Interviewer: A phenylalanine sits on a loop of our target, a bacterial DUF364 domain-containing protein, just past a valine-rich strand. The target reads: MKILHSLIEDCKDSPVKDVVVGIFNTLVIAERAGIASTLRPVRDEGGILPETISGKTTKELARLSLSENPIEASIGLAVINASVPLPKHSVEIDGRELFLKKGKDKICACIGHFPFIQKLEPMLKKLYTFEKKPSEGDLPEEKIPDFLPLADVVLITGMTLTNHSFESVMKHVKKGAYVLFMGPTVPVSPILFDFGIDALCGTLVIEPEMVREQVKMGVSYKDVKGLKKVCIAKERMYG

The starting minibinder reads: DDDAEIAAMVSSAFPGSSAKEAREKLLATGRWRPIKGGLVYVDPDDDDSEVVAVMYFSLQDLPDMD

Predicted starting complex, target first:
């Protein structure tokens, strides 16, 4: 994963104060705190040896993002989100509004689940949605090569970093498509613009201890207080 | 909805409880299985059910989970 190696290299190093793996969210507290969605293991996968994490710094633990263990990968992404330099200027933009602005009357695709997408579908020319376990109206991931190349606007879950599918998905995005990368796992880092991403929406941890208690208690991302949603777009990044 | 049920179990186990006490409460339901460093939620009657990753792991709370 070239994108993950670039993010790992850009991480600032600091001592880790806590690693919290909750049922929905994973939090790392270091000099800053970072959050990511917890990638669920299948059956008995995903065990963690506390000794492999204890006493490690953020730069050391960021390499867990490369692990095939879903819990280790989730920790690694939360470490990256605690450790990458933040952009000096960010504008709070609504990722839903940006997607609609770019996608109105266009062929659009979604990789992953986004609760707001059904409300926007009537305003789009066409919507292709892809899930690993598709529900009614979804396409299975095996159909990505057939339909994703048709899309003018693509919305991609940050979970493609954690499950290591990002580069495979991007191979099927047509040249010139507008790519929006969204979710709590997405690093708020301009480095991502070098990987075919045009806009990204991630999450900053403003109140680490408040977030820690909610993550422990299994509060879902949409209800966690002490977070700040941040979007940056390539077209708005100049001095 | 499995996510709502799981969230309710976790949120009821923690108020006023240590990490060890919350772990014991969840194990007692029969719906959680120990793994290295935590618990996973499983449906023993559904072989294809995905499990939620570790319900709880915290380096600060780890000594209480033995």
């Amino acid at each position: 994963m070239k994108i993950l190696h670039s993010l790992i290299e850009d991480c600032k190093d600091s001592p880790v104060k806590d690693v919290v793996v909750g049922i929905f969210n994973t939090l790392v507290i270091a000099e800053r705190a970072g959050i990511a969605s917890t990638l669920r293991p299948v059956r008995d996968e995903g065990g963690i040896l506390p000794e492999t994490i204890s006493g490690k710094t953020t730069k050391e633990l960021a390499r867990l993002s490369l692990s095939e263990n879903p819990i280790e990968a989730s920790i690694g992404l939360a470490v990256i989100n605690a450790s990458v330099p933040l952009p000096k200027h960010s504008v709070e933009i609504d990722g839903r509004e940006l997607f609609l602005k770019k996608g109105k009357d266009k062929i659009c695709a979604c990789i992953g689940h986004f609760p707001f997408i059904q409300k926007l579908e009537p305003m789009l020319k066409k919507l292709y949605t892809f899930e690993k376990k598709p529900s009614e109206g979804d396409l299975p991931e095996e159909k990505i090569p057939d339909f994703l190349p048709l899309a003018d606007v693509v919305l991609i879950t940050g979970m493609t970093l954690t499950n290591h599918s990002f580069e495979s998905v991007m191979k099927h995005v047509k040249k010139g498509a507008y790519v929006l990368f969204m979710g709590p796992t997405v690093p708020v880092s301009p480095i991502l613009f070098d990987f075919g991403i045009d806009a990204l929406c991630g999450t900053l941890v403003i109140e680490p201890e408040m977030v820690r208690e909610q993550v422990k208690m299994g509060v879902s991302y949409k209800d966690v207080k002490g977070l700040k949603k941040v979007c940056i777009a390539k077209e708005r990044m100049y001095g | 909805d499995d996510d709502a049920e799981i969230a309710a179990m976790v949120s009821s186990a923690f108020p006023g409880s240590s990490a060890k006490e919350a772990r014991e409460k969840l194990l007692a339901t029969g719906r959680w299985r120990p793994i290295k460093g935590g618990l996973v939620y499983v449906d023993p009657d559904d072989d294809d059910s995905e499990v939620v990753a570790v319900m709880y792991f915290s380096l600060q709370d780890l000594p209480d989970m033995d």

How do they meet?

Designer: That target residue, Phe24, lies against the binder's first helix, while binder residues 57 to 60 follow the strand. These structures and all the outcomes are computed predictions, unverified by measurement.

Interviewer: Does Phe14Tyr + Ser49Ala make the binder stickier?

Designer: Yes, it is predicted to be stickier and becomes the parent sequence. In the binder's first helix, Phe14 rests on target Lys216, and tyrosine reaches Met217 too. Binder loop position 49 has no steady contact either way, while Val54 gains target Ile71. Neither mutation can take sole credit.

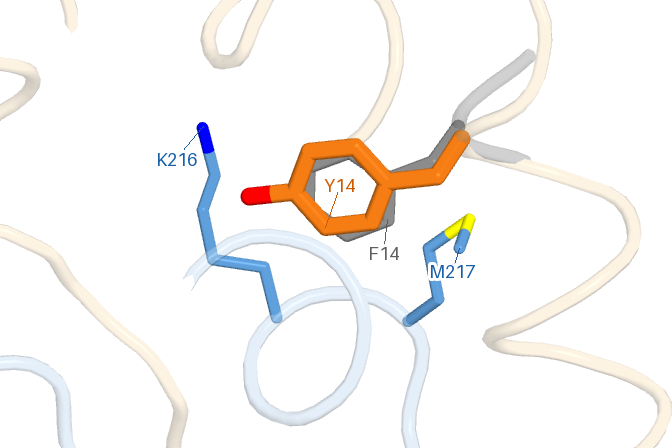
Phe14Tyr beside target Lys216 and Met217, with the old side chain gray, the new one orange and target residues blue. Throughout, dashed lines are the polar contacts of just the one model drawn; a bond that most other predictions lack is treated as absent in the text.

Interviewer: How does Val51Thr + Gln60Lys stack up against the parent sequence?

Designer: Behind it in predicted binding. The binder's loop Val51 touches target Arg43 and Asp44, and Gln60, in its third helix, hydrogen-bonds to target Asp18 and Arg212. Lysine may be repelled by that arginine, but the mutant cannot be placed reliably.

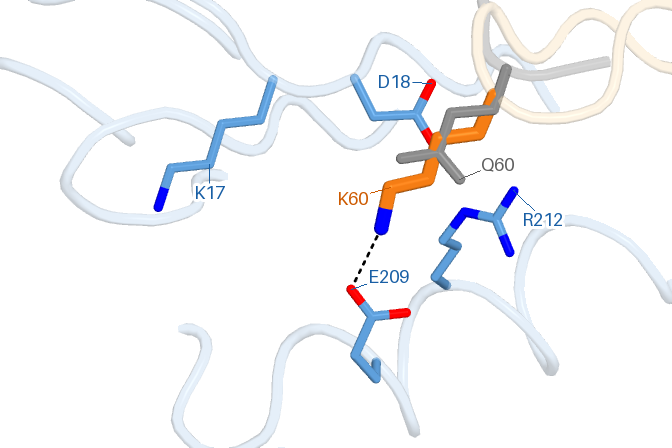
Gln60Lys with target Lys17, Asp18, Glu209 and Arg212.

Interviewer: Can Leu59Phe + Met65Asp be regarded as beneficial for engaging the target?

Designer: No, it is predicted to be detrimental. Leu59, in the binder's third helix, nestles against target Val19 and Ile53, its backbone bonding to Asp18 and Val19. Phenylalanine only grazes target Ser54, and binder Gln60 loses Asp18. The ring may fit poorly, though Met65Asp, without steady contacts before or after, could contribute.

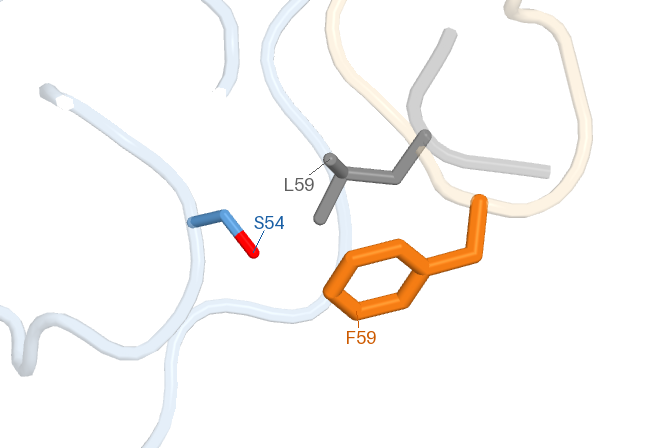
Leu59Phe near target Ser54, with the old binder laid onto the new pose.

Interviewer: After Val51Asn + Ala53Gln, how well does it bind?

Designer: Far less well, the prediction says. In this binder loop, Val51 leans on target Arg43 and Asp44, and Ala53 brushes Arg40. Two polar amides may be awkward to accommodate there, but no dependable pose shows how.

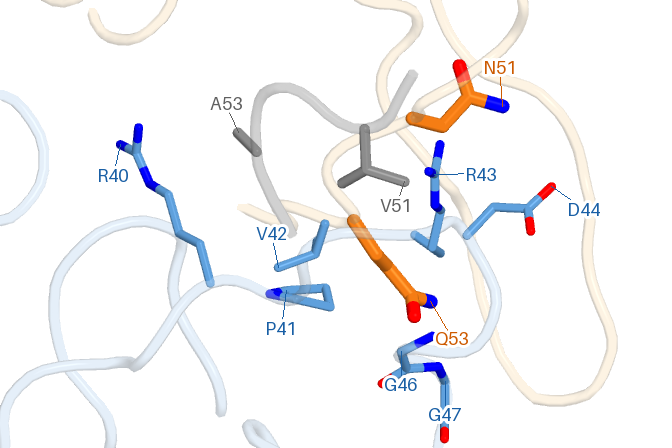
Val51Asn + Ala53Gln laid onto the earlier pose, near target Arg40, Pro41, Arg43 and Asp44.

Interviewer: Does Phe57Asn make it stickier?

Designer: No, it is modelled as far less sticky, with no settled placement. The binder's loop Phe57 only skims target Val19 in the parent sequence, so its contacts hardly explain the drop. A small polar amide presumably suits this hydrophobic patch poorly.

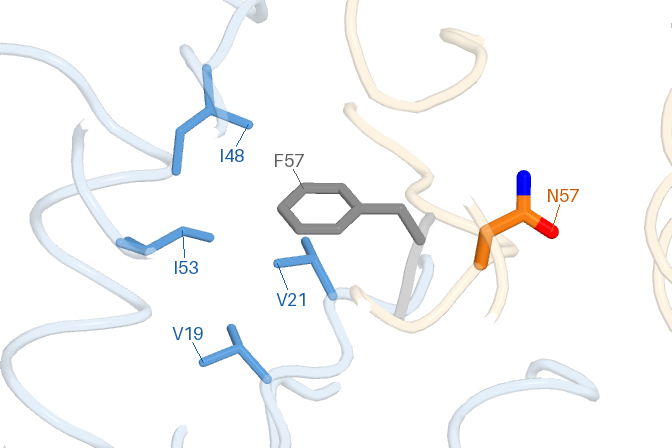
Phe57Asn with target Val19, Val21, Ile48 and Ile53.

Interviewer: How does Gln60Tyr compare with the parent sequence?

Designer: Behind it in computed binding, and its pose is uncertain. Binder Gln60 lies against target Asp18 and hydrogen-bonds to Arg212, an arrangement a rigid ring may not reproduce.

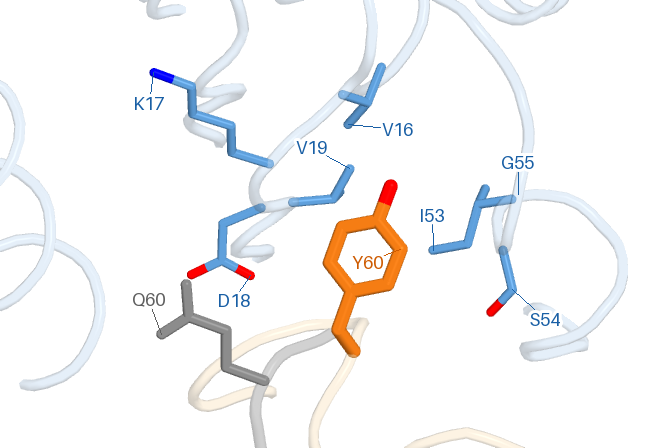
Gln60Tyr laid onto the earlier pose, near target Lys17, Asp18 and Val19.

Interviewer: Is Ala7Val + Leu59Lys beneficial?

Designer: No, it is predicted to be strongly detrimental. Ala7, in the binder's first helix, sits against target Phe24, where valine could crowd. Lysine would bring charge to target Val19 and Ile53, which leucine covers. Without a trustworthy pose, either explanation remains possible.

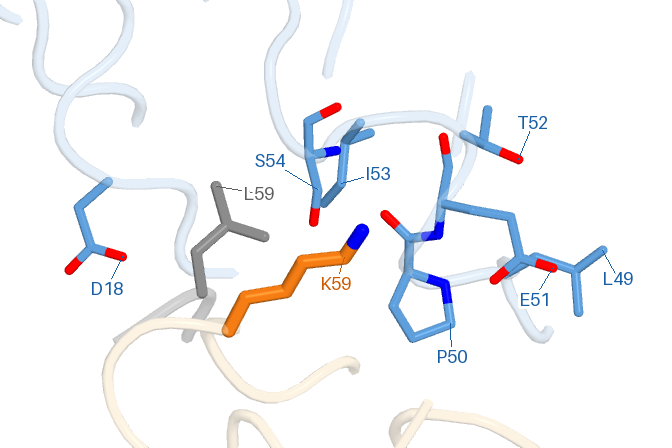
Leu59Lys laid onto the earlier pose, near target Asp18, Pro50 and Ile53.

Interviewer: After Ala7Asn + Val51Leu, how well does it bind?

Designer: Much less well is the expectation. Both binder side chains grow, one facing target Phe24 and the other Arg43 and Asp44. Crowding is plausible, but the new contacts are unresolved.

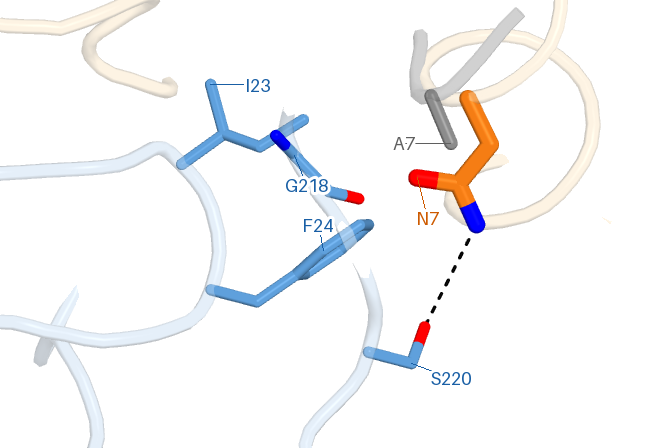
Ala7Asn with target Ile23, Phe24, Gly218 and Ser220.

Interviewer: Does Met55Leu make it stickier?

Designer: Yes, stickier by prediction, and it joins the parent sequence. On the binder's third strand, methionine lightly touches target Val21 and Gly22. Leucine also brushes Ile23 and Lys216. Its less flexible, branched shape may suit this largely nonpolar surface, though such faint contacts explain little.

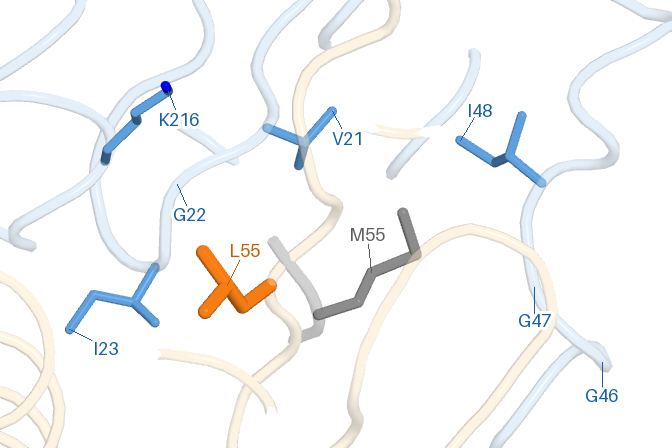
Met55Leu with target Val21, Gly22, Ile23 and Lys216.

Interviewer: How does Val40Ser + Asp61Asn stack up?

Designer: Far behind in predicted binding. Asp61, in the binder's third helix, forms salt bridges with target Arg212 and Lys216, and neutral asparagine holds neither. Position 40, on the binder's second strand, loses a glancing touch on target Asp44. Contacts with target Arg40, Ile71 and Asp18 also go elsewhere. The lost charge is a likely cause, but is not isolated.

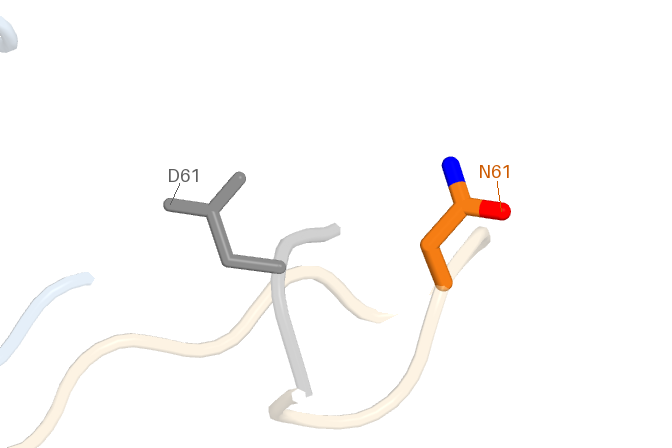
Asp61Asn, with the old binder laid onto the new pose and no target residue close enough to draw.

Interviewer: Can Val51Thr + Leu59Tyr be considered beneficial?

Designer: No, it is predicted to be inconsequential, so the parent sequence stays. Binder Thr51 lets go of target Arg43 and Asp44. Tyr59 loses target Val19 but keeps Asp18 and Ile53, and both rests on Pro50 and hydrogen-bonds to its backbone. The hydroxyl may offer something phenylalanine cannot, though the accompanying mutations differ.

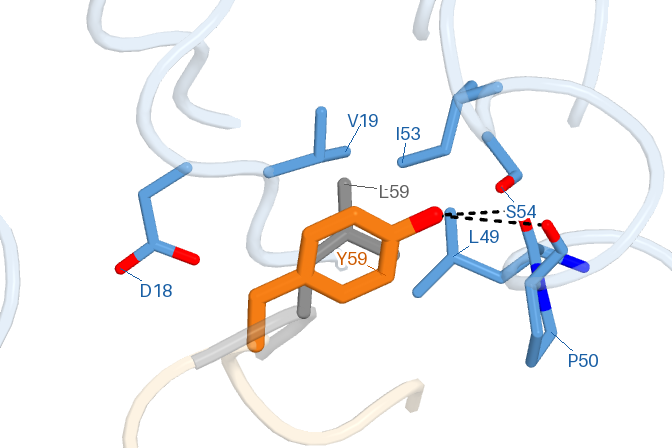
Leu59Tyr with target Asp18, Val19, Pro50 and Ile53.

Interviewer: After Tyr56Leu + Phe57Trp, how well does it bind?

Designer: Probably less well, as modelled. Tyr56, on the binder's third strand, pairs backbones with target Val21 and contacts Ile71, whereas leucine merely grazes Val21. Trp57 takes over that pairing and spreads across target Val19, Val21, Ile48, Ile53 and Ile75. But binder Val52 and Val54 lose target Arg40 and Pro41, so the larger ring's gains may be outweighed nearby.

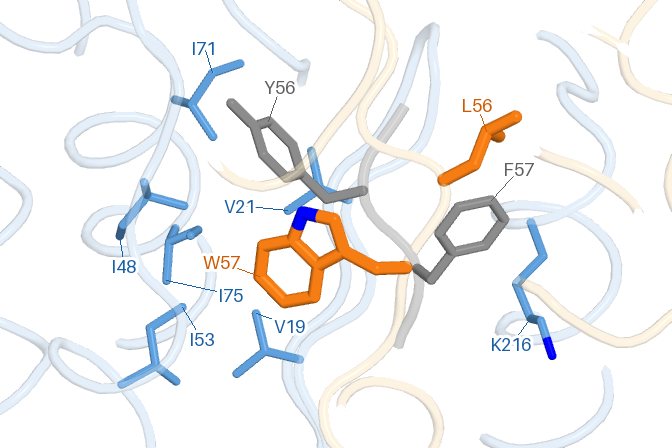
Tyr56Leu + Phe57Trp with target Val19, Val21, Ile48, Ile53, Ile71 and Ile75.

Interviewer: Does Lys36Tyr + Leu55Val make it stickier?

Designer: No, it is computed to be far less sticky. The binder's loop Lys36 skims target Gly47 and Ile48, and Leu55 skims Val21 through Ile23. Tyrosine may be too bulky or valine too short, but no clear pose emerges to decide.

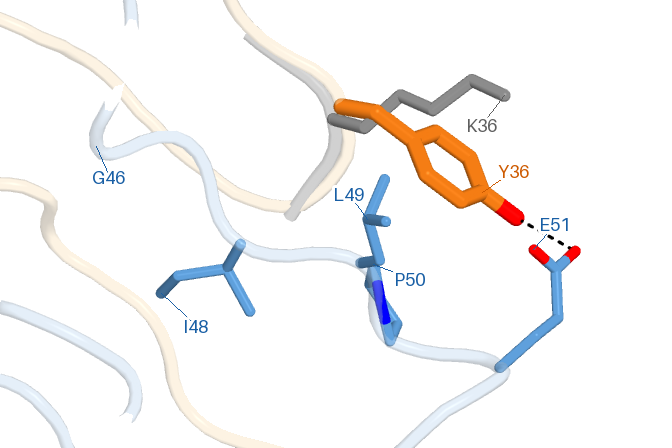
Lys36Tyr with target Ile48, Leu49, Pro50 and Glu51.

Interviewer: Where does Lys36Asp + Leu62Ala stand against the parent sequence?

Designer: Far behind in predicted binding, with its placement in doubt. Leu62, in the binder's third helix, covers target Pro50, which alanine may not reach. Aspartate could also put negative charge near target Glu51.

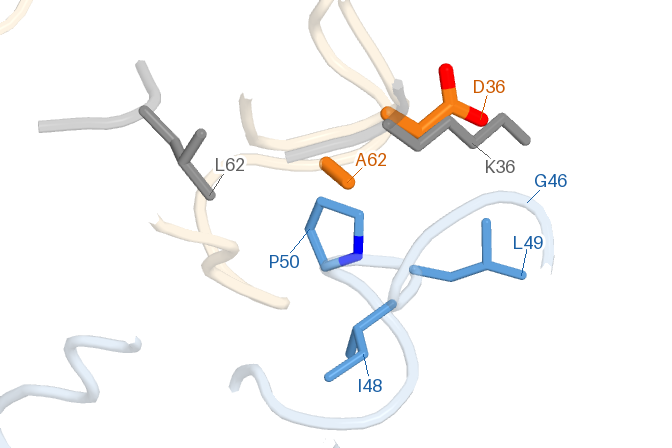
Lys36Asp + Leu62Ala laid onto the earlier pose, near target Ile48, Leu49 and Pro50.

Interviewer: Is Ala7Ser + Gln60Phe beneficial for engagement?

Designer: No, it is modelled as strongly detrimental. Binder Ser7 trades contact with target Phe24 for a hydrogen bond to the Gly218 backbone. Phe60 lies against target Lys17 and Asp18 but loses glutamine's hydrogen bonds to them and to Arg212. Binder Leu59 and Leu62 also lose target Asp18 and Pro50. New contacts elsewhere, including a salt bridge to target Lys133, apparently fail to compensate.

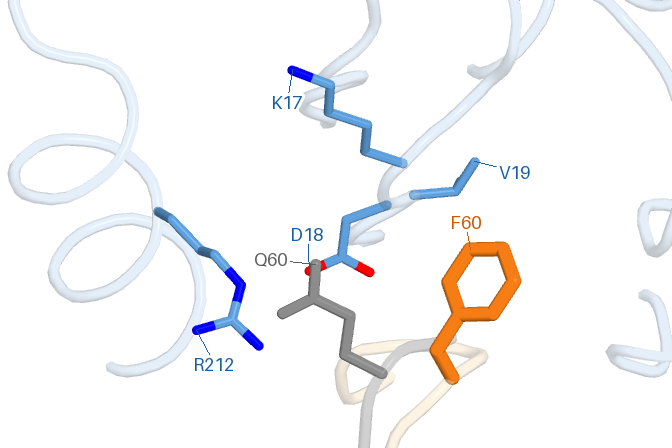
Gln60Phe with target Lys17, Asp18, Val19 and Arg212.

Interviewer: After Tyr14Phe + Ala53Glu, how well does it bind?

Designer: Far less well, by prediction. Binder position 14 gives up its hydroxyl beside target Lys216 and Met217, while Ala53, which now grazes target Ile23, becomes larger and charged. Burying that charge could be costly, but the mutant's geometry is too uncertain to tell.

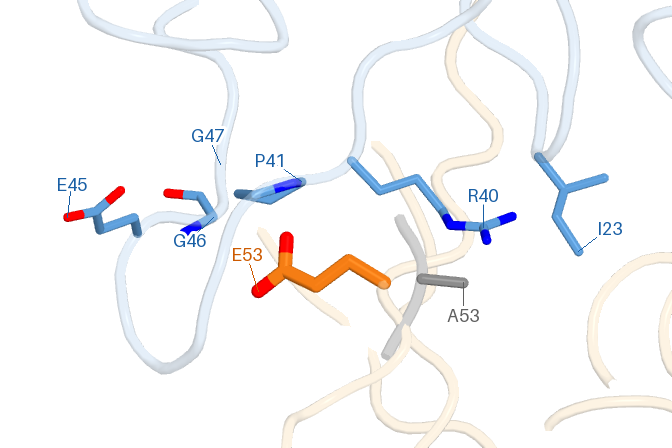
Ala53Glu with target Ile23, Arg40, Pro41 and Glu45.

Interviewer: Does Pro15Lys + Val51Thr make it stickier?

Designer: Yes, it is predicted to be far stickier and becomes the parent sequence. Binder loop position 15 loses a faint touch on target Met217, and position 51 shifts from target Arg43 and Asp44 to Arg40 and Pro41. New backbone hydrogen bonds link binder Asp46 and Glu50 to target Arg43, and binder Val52 to target Pro41. The loop seems to seat better. The earlier mutants carrying Val51Thr show no gain, so threonine cannot be credited alone.

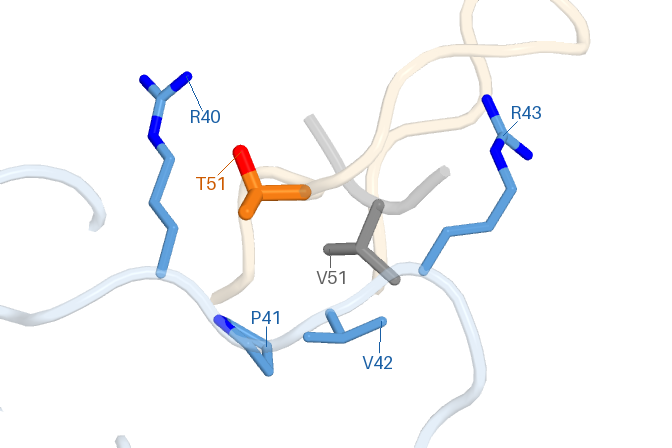
Val51Thr with target Arg40 through Arg43, the old binder laid onto the new pose.

Interviewer: How does Glu50Asp stack up?

Designer: Roughly level in predicted binding, so it is not kept. Either acid in this binder loop pairs its backbone with that of target Arg43, which plausibly makes side-chain length unimportant.

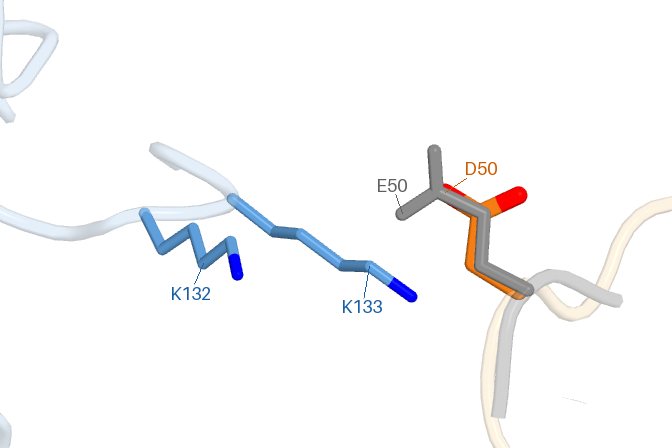
Glu50Asp with target Lys132 and Lys133.

Interviewer: Which design comes out best overall?

Designer: The one carrying Phe14Tyr + Pro15Lys + Ser49Ala + Val51Thr + Met55Leu, predicted to bind far better than the start, with a confidently modelled interface. It reads: DDDAEIAAMVSSAYKGSSAKEAREKLLATGRWRPIKGGLVYVDPDDDDAETVAVLYFSLQDLPDMD

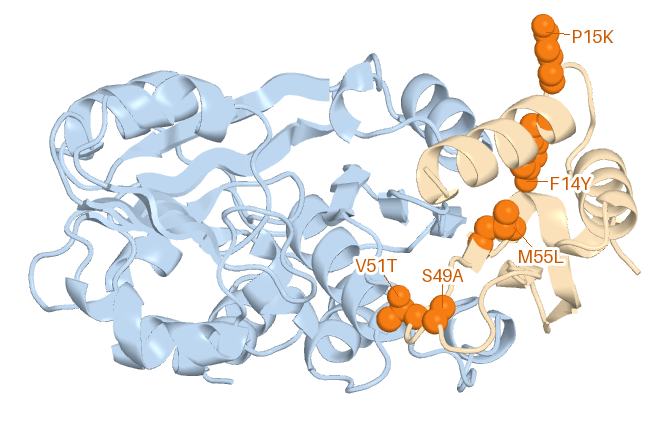
The final complex, with the target pale blue, the binder pale orange and side chains that differ from the start as orange spheres.

Interviewer: What does this target want from a binder?

Designer: The predictions favor hydrophobic packing framed by hydrogen bonds. In the binder's first helix, that means small Ala7 against target Phe24, and Tyr14 against Lys216 and Met217. Binder Leu55, Tyr56, Leu59 and Leu62 supply nonpolar surface for target Ile23, Val21, Val19 and Pro50, respectively. Backbone bonds tie binder positions 50 and 52 to target Arg43 and Pro41, and positions 56 and 59 to the target strand. At the polar edge, they favor binder Gln60 by target Asp18 and Arg212, acidic Asp61 by target Lys216, and basic Lys36 by target Glu51.

On the binder, they argue directly against asparagine at 57 and tyrosine at 60. Less certainly, because those mutations come in pairs, they discourage enlarging Ala7 or Ala53, putting lysine at 59 or 60, neutralizing Asp61 and shortening Leu62.